Designing a minibinder against an Arsenophonus IrrE N-terminal-like protein

This site asks a small protein to cover greasy side chains while also accommodating the charged residues around them. Burying nonpolar surface is generally favorable, but a charge stripped of water needs a partner. The target is an IrrE N-terminal-like domain-containing protein from Arsenophonus, possibly a single domain of it, and the binder has 83 residues. All structures and binding outcomes here come from computation, not measurement.

Target sequence: MSKLLPSCQKLIENIVEPKIEHNNNQFSDLLNMAPMSTYFLDEKIKYIPGKKIRFSEKTQMLISGSTTLSRALKTMEVDGWKLVVAQRGQGTATDLRRKTVFISSRVLNHPNLTIQALSHEIGHIFYTEKPNIKSKSNFISYFLASEGAATIKNIEIQREIINHMAVDIGIMANPRNIKCYNEVYDNYLIDNKFDEATKYIGEIYRYNEITSNNLKPYGQYYNEVYNDL

Starting binder: KILRLIIFLLRNGPIKPKYGADELDDLIDILYEILKDDPNFKISKEDFKKILKEEYKKNKGKDIYDVIIDFFKSKLDDDFFKN

A model of the two together, with the target as the first chain:
């Protein structure tokens, strides 16, 4: 498998201290339009409910372009989930305990990016793997795999909307990593091994994706979370 | 350390019941599966369920997660679970 994923193999072989690969103008524009999501871990951040989101007509049309997204939102509504505007300075995030999805106000001005962000967060919400806390390594890998699940759900919904409406909502990720994620997803469509796909993408996240709220590589962030407990 | 990890996971939501399940019973089952492999945890499954169900009865009207979190917080320096 890994030898058939050349874009991913290059990222794994080049383990570098975590940082965003960008130039200031291009990456700043990308971050402003498609902020990277973090898993909301609120021990150090006070939970503050935001204003309820009302989707624009265009955003609602995009939702109708994906049966996966439409069903997920209906299930979430029945289960008591809230979709709210993130506080100023906060990125897009999911609080699983309080059943709340925070979407950045900057993202909400752009229907494609709104659906991109929502699709990513839905991946966290419907990720059913149970936590493994037998070691620090297992703890970190669990949370990284949840990011993998988020990315897979984003791509699933992205492709449904492309097929139905010829609109590309994009992938919520560092542009450098998108080829790899598509290779993993394509392989997942062949072998149907969801767990392997999520773990693979999770390992890319370890060093190659940066948290939106803390500006740290995901692996470093989760390592620090573990150490502070 | 394991109790601090469990409190963290409860607070942040990765420990969650199956959709449509009895929330308390399913949470107790999940928590037991995490705890049973810790050599310092020597309480039987039946006793663990009894303990948590009695704790919830004492705190009826409170959020189930808060009841369980507060219970584990009260046990951080206690060897009560060795039985």
């Amino acid at each position: 498998m890994s030898k058939l994923l050349p874009s991913c193999q290059k990222l794994i072989e080049n383990i570098v201290e975590p940082k965003i690969e960008h130039n200031n103008n291009q990456f700043s524009d990308l971050l402003n339009m498609a902020p990277m999501s973090t898993y909301f871990l609120d021990e150090k951040i006070k939970y503050i409910p935001g204003k309820k989101i009302r989707f624009s007509e265009k955003t609602q049309m995009l939702i109708s372009g994906s049966t996966t997204l439409s069903r997920a939102l209906k299930t979430m509504e029945v289960d008591g989930w809230k979709l709210v505007v993130a506080q100023r300075g906060q990125g897009t995030a999911t609080d699983l305990r309080r059943k709340t999805v925070f979407i950045s106000s900057r993202v909400l001005n752009h229907p494609n990016l709104t659906i991109q962000a929502l699709s990513h967060e839905i991946g966290h919400i419907f990720y059913t793997e149970k936590p493994n806390i037998k070691s620090k390594s297992n703890f970190i890998s669990y949370f990284l795999a949840s990011e993998g699940a988020a990315t897979i759900k984003n791509i699933e919904i992205q492709r449904e909307i492309i097929n139905h409406m010829a609109v590309d909502i994009g992938i919520m990720a560092n542009p450098r990593n998108i080829k790899c994620y598509n290779e993993v997803y394509d392989n997942y469509l062949i072998d149907n091994k969801f767990d392997e796909a999520t773990k693979y993408i999770g390992e890319i996240y370890r060093y190659n994706e940066i948290t939106s709220n803390n500006l740290k590589p995901y692996g470093q962030y989760y390592n620090e979370v573990y150490n502070d407990l | 350390k394991i109790l601090r990890l469990i409190i963290f996971l409860l607070r942040n939501g990765p420990i969650k019941p199956k959709y449509g399940a009895d929330e308390l019973d399913d949470l107790i089952d999940i928590l037991y599966e995490i705890l049973k492999d810790d050599p310092n945890f020597k309480i039987s499954k039946e006793d663990f369920k009894k303990i948590l169900k009695e704790e919830y009865k004492k705190n009826k009207g409170k959020d189930i997660y808060d009841v369980i979190i507060d219970f584990f917080k009260s046990k951080l320096d206690d060897d009560f679970f060795k039985n």

At the start, binder helix 1 lies against target L41, P131, I133, F139, F143, V225, Y226 and L229. The following loop reaches target Y142, I125 and D79, helix 2 meets I133 and K134, and the start of helix 4 faces R97. Substitutions are always in the binder, and each mutant is compared with the working design, the best one up to that point.

The first mutant, G13→I, is a poorer predicted binder. G13, in the loop after helix 1, only grazes target L96 and R97, and with isoleucine there the complex cannot be modelled reliably. Glycine permits backbone angles that a branched residue resists, so the loop may need its flexibility or its small size.

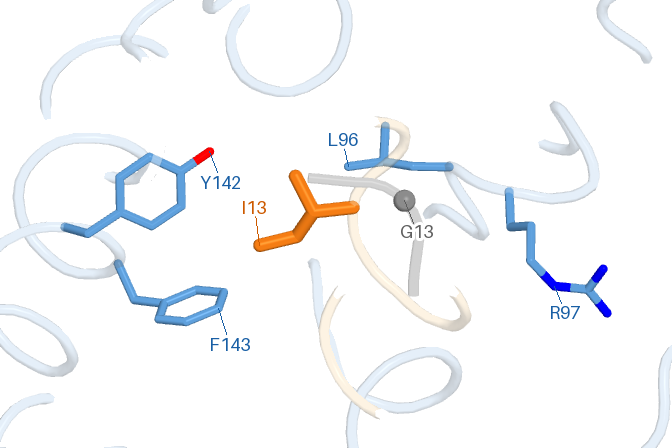
G13→I near target L96, R97, Y142 and F143, with the old side chain gray, the new one orange and target residues blue. Dashes in these pictures mark polar contacts in a single prediction; some don't hold up in repeat predictions, and the text doesn't count them.

With N12→M, predicted binding is essentially unchanged. N12, on helix 1, rests against target L41, whereas the longer methionine lies against Y39. This looks like an even trade of neighbors, and the working design keeps N12.

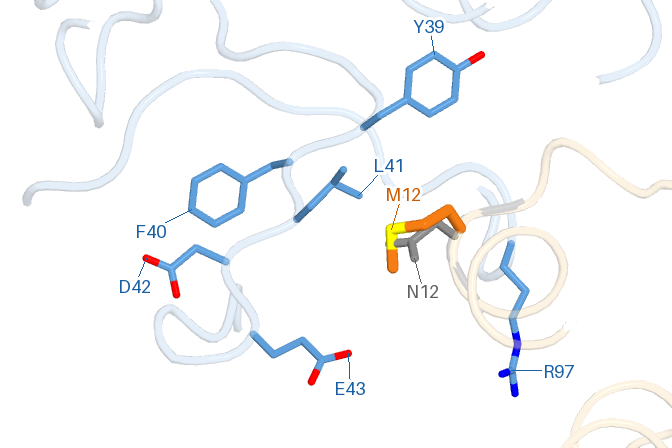
N12→M beside target Y39, F40 and L41.

Computed binding goes down for K1→S/D63→E/I69→K, and the binder's placement becomes uncertain. K1 had leaned on target Y226 and L229 and hydrogen-bonded to their backbone. D63 had formed a salt bridge with target R97, which I69 on helix 4 only brushed. Serine lacks lysine's reach, and a lysine near R97 could be repelled, but the three effects cannot be separated.

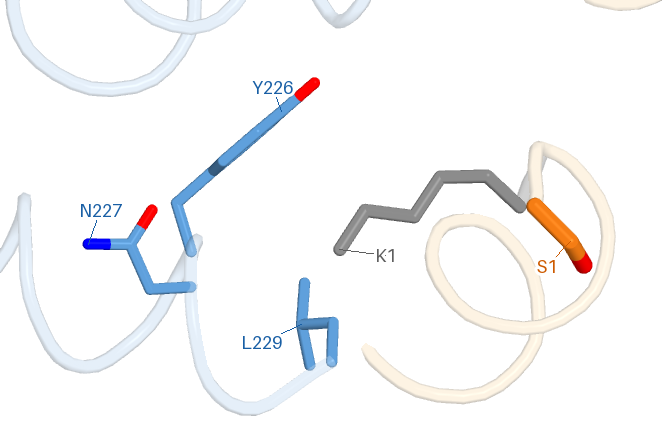
K1→S beside target Y226, N227 and L229.

For L5→E/L9→Q/I69→Q, predicted affinity decreases sharply, with no dependable model of the complex. On helix 1, L5 had nestled among target I133, F139, Y226 and L229, and L9 against P131 and F143. Putting a charge and an amide on this nonpolar surface is a likely cause, although the change at position 69 may contribute.

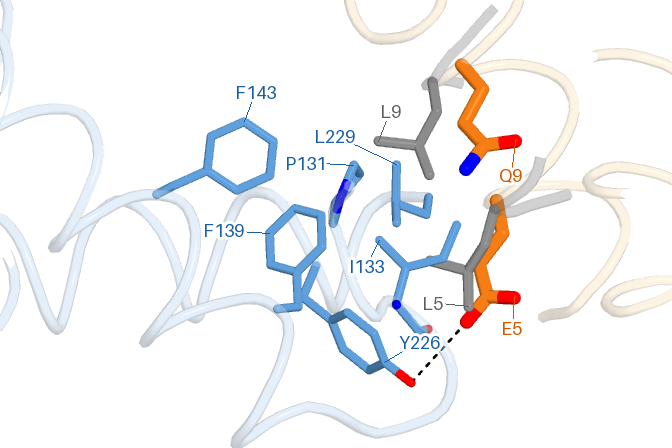
L5→E and L9→Q among target P131, I133, F139, F143, Y226 and L229.

Predicted binding is reduced by I6→Y/F8→M/P14→K, and the binding geometry is left unresolved. I6 had hardly met target I133, but F8 had sat against L41, F139, V225 and L229, and P14 against Y142 and F143. Losing an aromatic ring, bringing a charge to the target's rings or crowding position 6 could each be responsible.

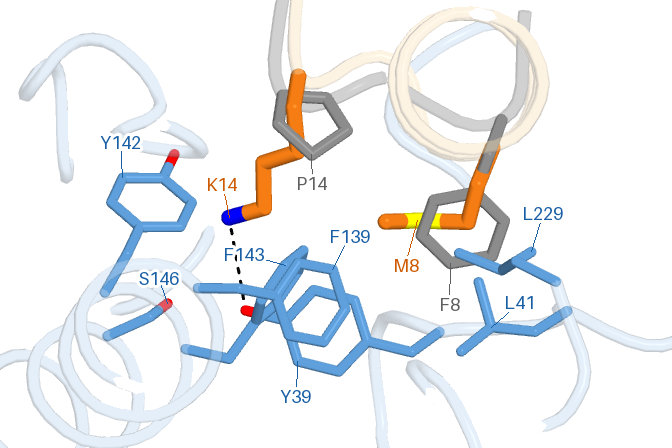
P14→K and F8→M with target L41, F139, Y142, F143 and L229.

Y19→L leaves predicted affinity about where it was. The loop tyrosine lies against target D79. Leucine keeps that contact and adds T75 and F126, while binder K16 gains contact with target L96. Touching more of the target brings no clear benefit here, perhaps because leucine offers the acidic D79 no polar partner. Y19 stays for this round.

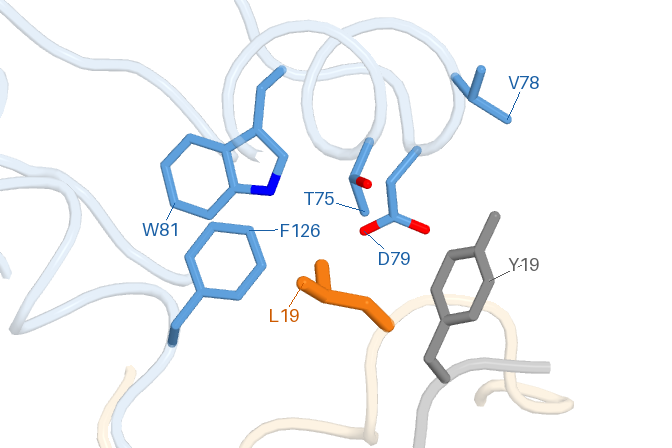
Y19→L beside target T75, D79 and F126.

L9→A/K16→E/D66→N is a much poorer predicted binder, and no trustworthy pose emerges. Alanine cannot fill the space that L9 occupied against target P131 and F143. Glutamate reverses the charge of K16, which had hydrogen-bonded to the backbone of target I125, and asparagine removes the charge that paired D66 with R97. Any of these may share in the loss.

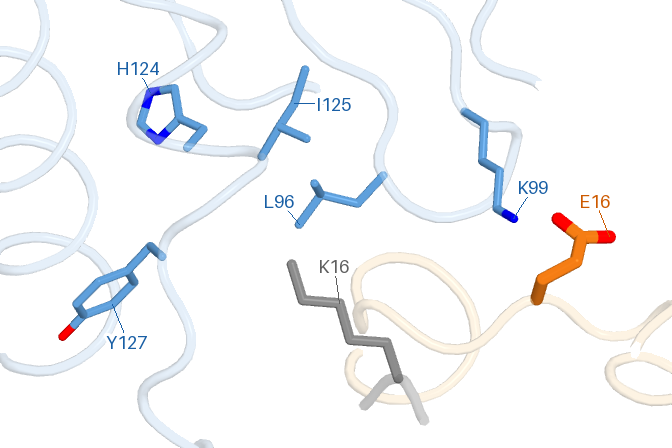
K16→E near target H124, I125 and Y127, with the mutant laid onto the earlier design's pose.

With Y65→D, computed binding goes down. Y65, on helix 4, had lain against target R97, and the mutant cannot be positioned with confidence. An acid might seem a natural partner for arginine, but binder D63 and D66 already supply that charge. The broad ring probably provides packing that aspartate cannot.

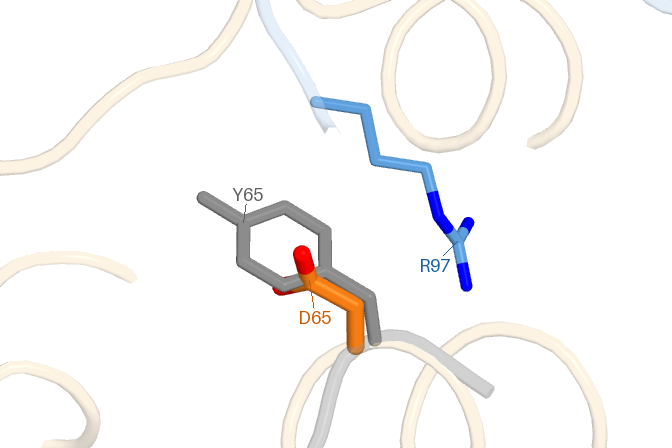
Y65→D beside target R97.

Predicted affinity increases with P14→V. Valine retains proline's contacts with target Y142 and F143 and also reaches P131. A compact, branched hydrocarbon seems to fill this nonpolar corner more fully, and removing proline may also relax the loop. V14 enters the working design.

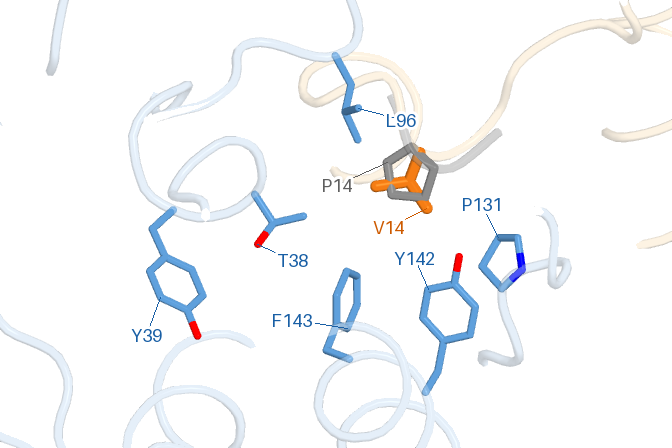
P14→V among target P131, Y142 and F143.

R11→Y/I15→W reduces predicted binding. Tyrosine on helix 1 still touches target E43 but cannot make arginine's salt bridge. In the loop, tryptophan presses against target P131, which I15 only skimmed. The lost charge pair may outweigh the added packing, though neither substitution is tested alone, and both are dropped.

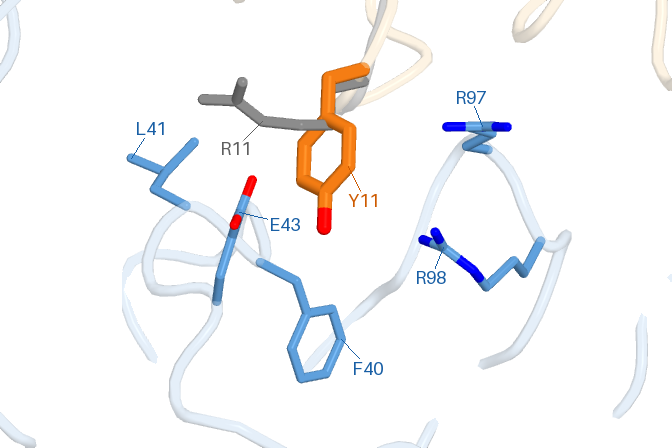
R11→Y near target F40, L41 and E43.

For Y19→R, computed binding goes up. Where tyrosine simply rested on target D79, arginine lies along T75 and D79 and forms a salt bridge with the latter. Leucine also reached T75 without a predicted gain, so the complementary charge is the likelier explanation. R19 is carried forward.

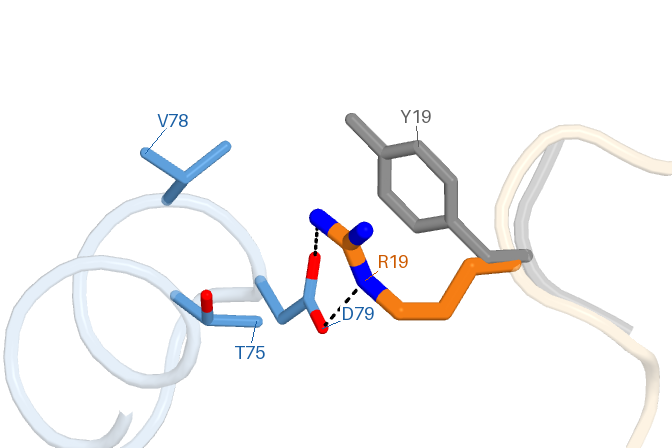
Y19→R beside target T75, V78 and D79.

L5→I/E33→D is a better predicted binder. Isoleucine meets the same target residues that leucine does in the working design, I133, F139 and Y226. On helix 2, E33 had no lasting contact, while D33 comes just within reach of target K130. A closer fit or an attraction to the lysine could help, but such small contact changes do not settle the cause. Both substitutions are kept.

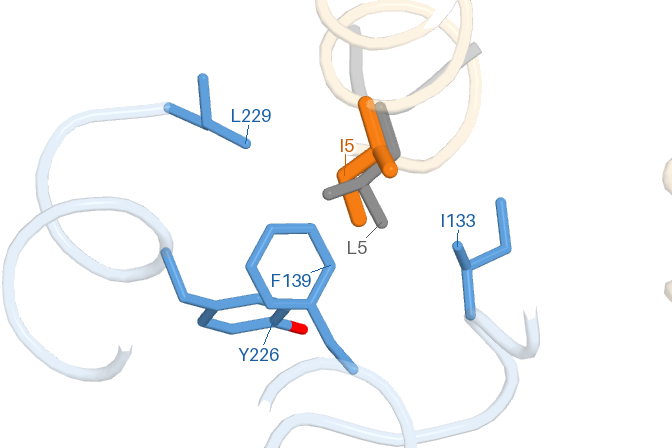
L5→I among target I133, F139, Y226 and L229.

Predicted binding is improved by I2→V/N12→T/I68→L. The shorter V2 loosens its contact with target I133, and T12 rests on L41, whereas N12 in the working design lay against F40. Position 68, on helix 4, stays clear of the target with either residue. Binder F8 also shifts, leaving target F40 for L41 and F143. Helix 1 may be seating itself better, though no single substitution can take the credit. All three join the working design.

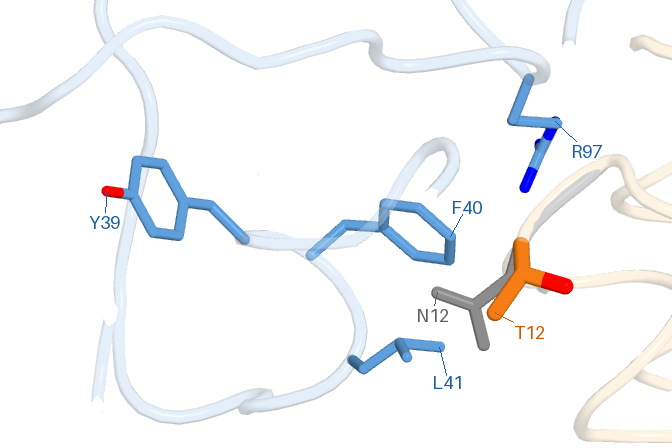
N12→T beside target Y39, F40 and L41.

D38→H/I64→V makes no appreciable difference to computed binding. Neither original residue touches the target consistently. Histidine, in the loop after helix 2, only glances off target I133, and V64 on helix 4 remains out of contact. Both positions appear peripheral, and the pair is not adopted.

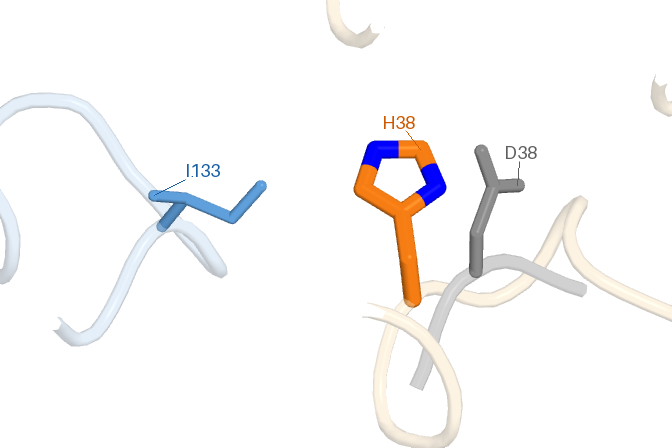
D38→H near target I133.

With D63→E/D66→A, predicted affinity holds about level. Glutamate preserves the salt bridge from position 63 to target R97, while alanine gives up the one from position 66 and scarcely reaches the arginine. One acidic partner may be enough. This also suggests that D63→E was not the main problem in the earlier triple mutant, although the background now differs. The working design keeps both aspartates.

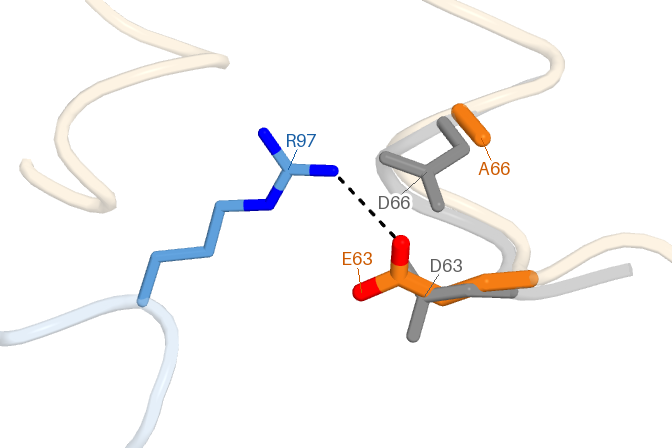
D63→E and D66→A beside target R97.

Predicted affinity decreases with D63→W. Tryptophan lies against target R97, but the salt bridge from this loop position is gone. Since glutamate was tolerated, position 63 seems to need a negative charge more than added surface. The substitution is discarded.

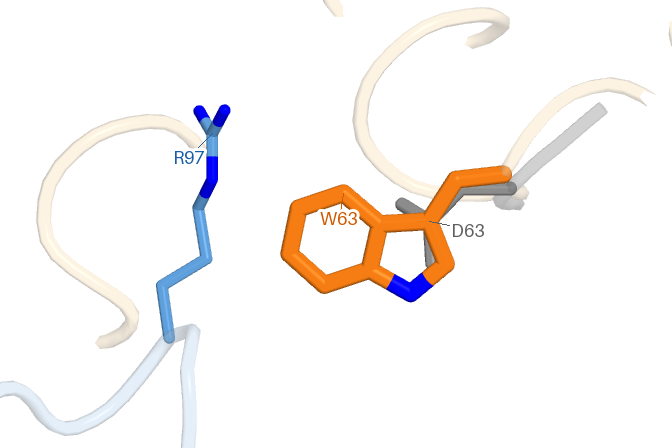
D63→W beside target R97.

The best design overall carries I2→V/L5→I/N12→T/P14→V/Y19→R/E33→D/I68→L. It is a far better predicted binder than the start, and its interface is modelled with confidence. In this model, binder D33 forms a salt bridge with target K130, and binder K16 hydrogen-bonds to the backbone of target H124, I125 and Y127.

Final binder: KVLRIIIFLLRTGVIKPKRGADELDDLIDILYDILKDDPNFKISKEDFKKILKEEYKKNKGKDIYDVLIDFFKSKLDDDFFKN

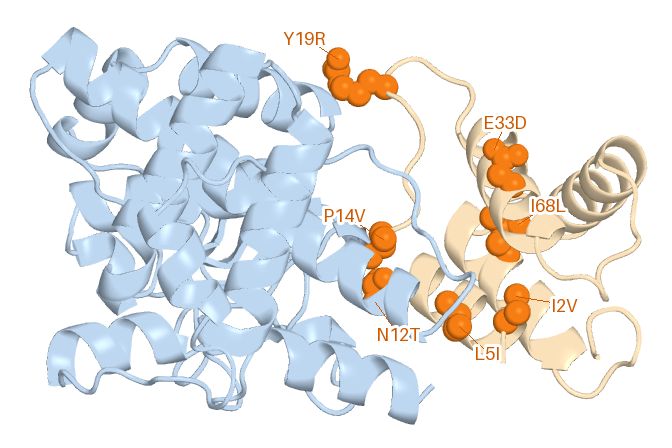
The whole final complex, with the target pale blue, the binder pale orange and side chains that differ from the start shown as orange spheres.

For this target, the predictions favor a nonpolar center edged with matched charges. The center uses an aliphatic residue at binder position 5 against target I133, F139 and Y226, phenylalanine at 8 against L41, F139, F143, V225 and L229, leucine at 9 against P131, and valine at 14 against Y142 and F143. Around it, the favored pairs are binder R19 with target D79, R11 with E43, and an acid at 63 with R97, supported by the ring of binder Y65. Binder K1 and K16 hold the target's backbone. The evidence is most direct for positions 13, 14, 19, 63 and 65, where substitutions are made singly.

The predictions argue against replacing G13 with a bulky branched residue, putting aspartate at 65, or trading the acid at 63 for a large aromatic. Less certainly, because the changes come in groups, they disfavor polar or undersized side chains in the nonpolar center and the loss of the basic residues at 1, 11 and 16. Positions 12, 38, 64 and 66 appear more tolerant.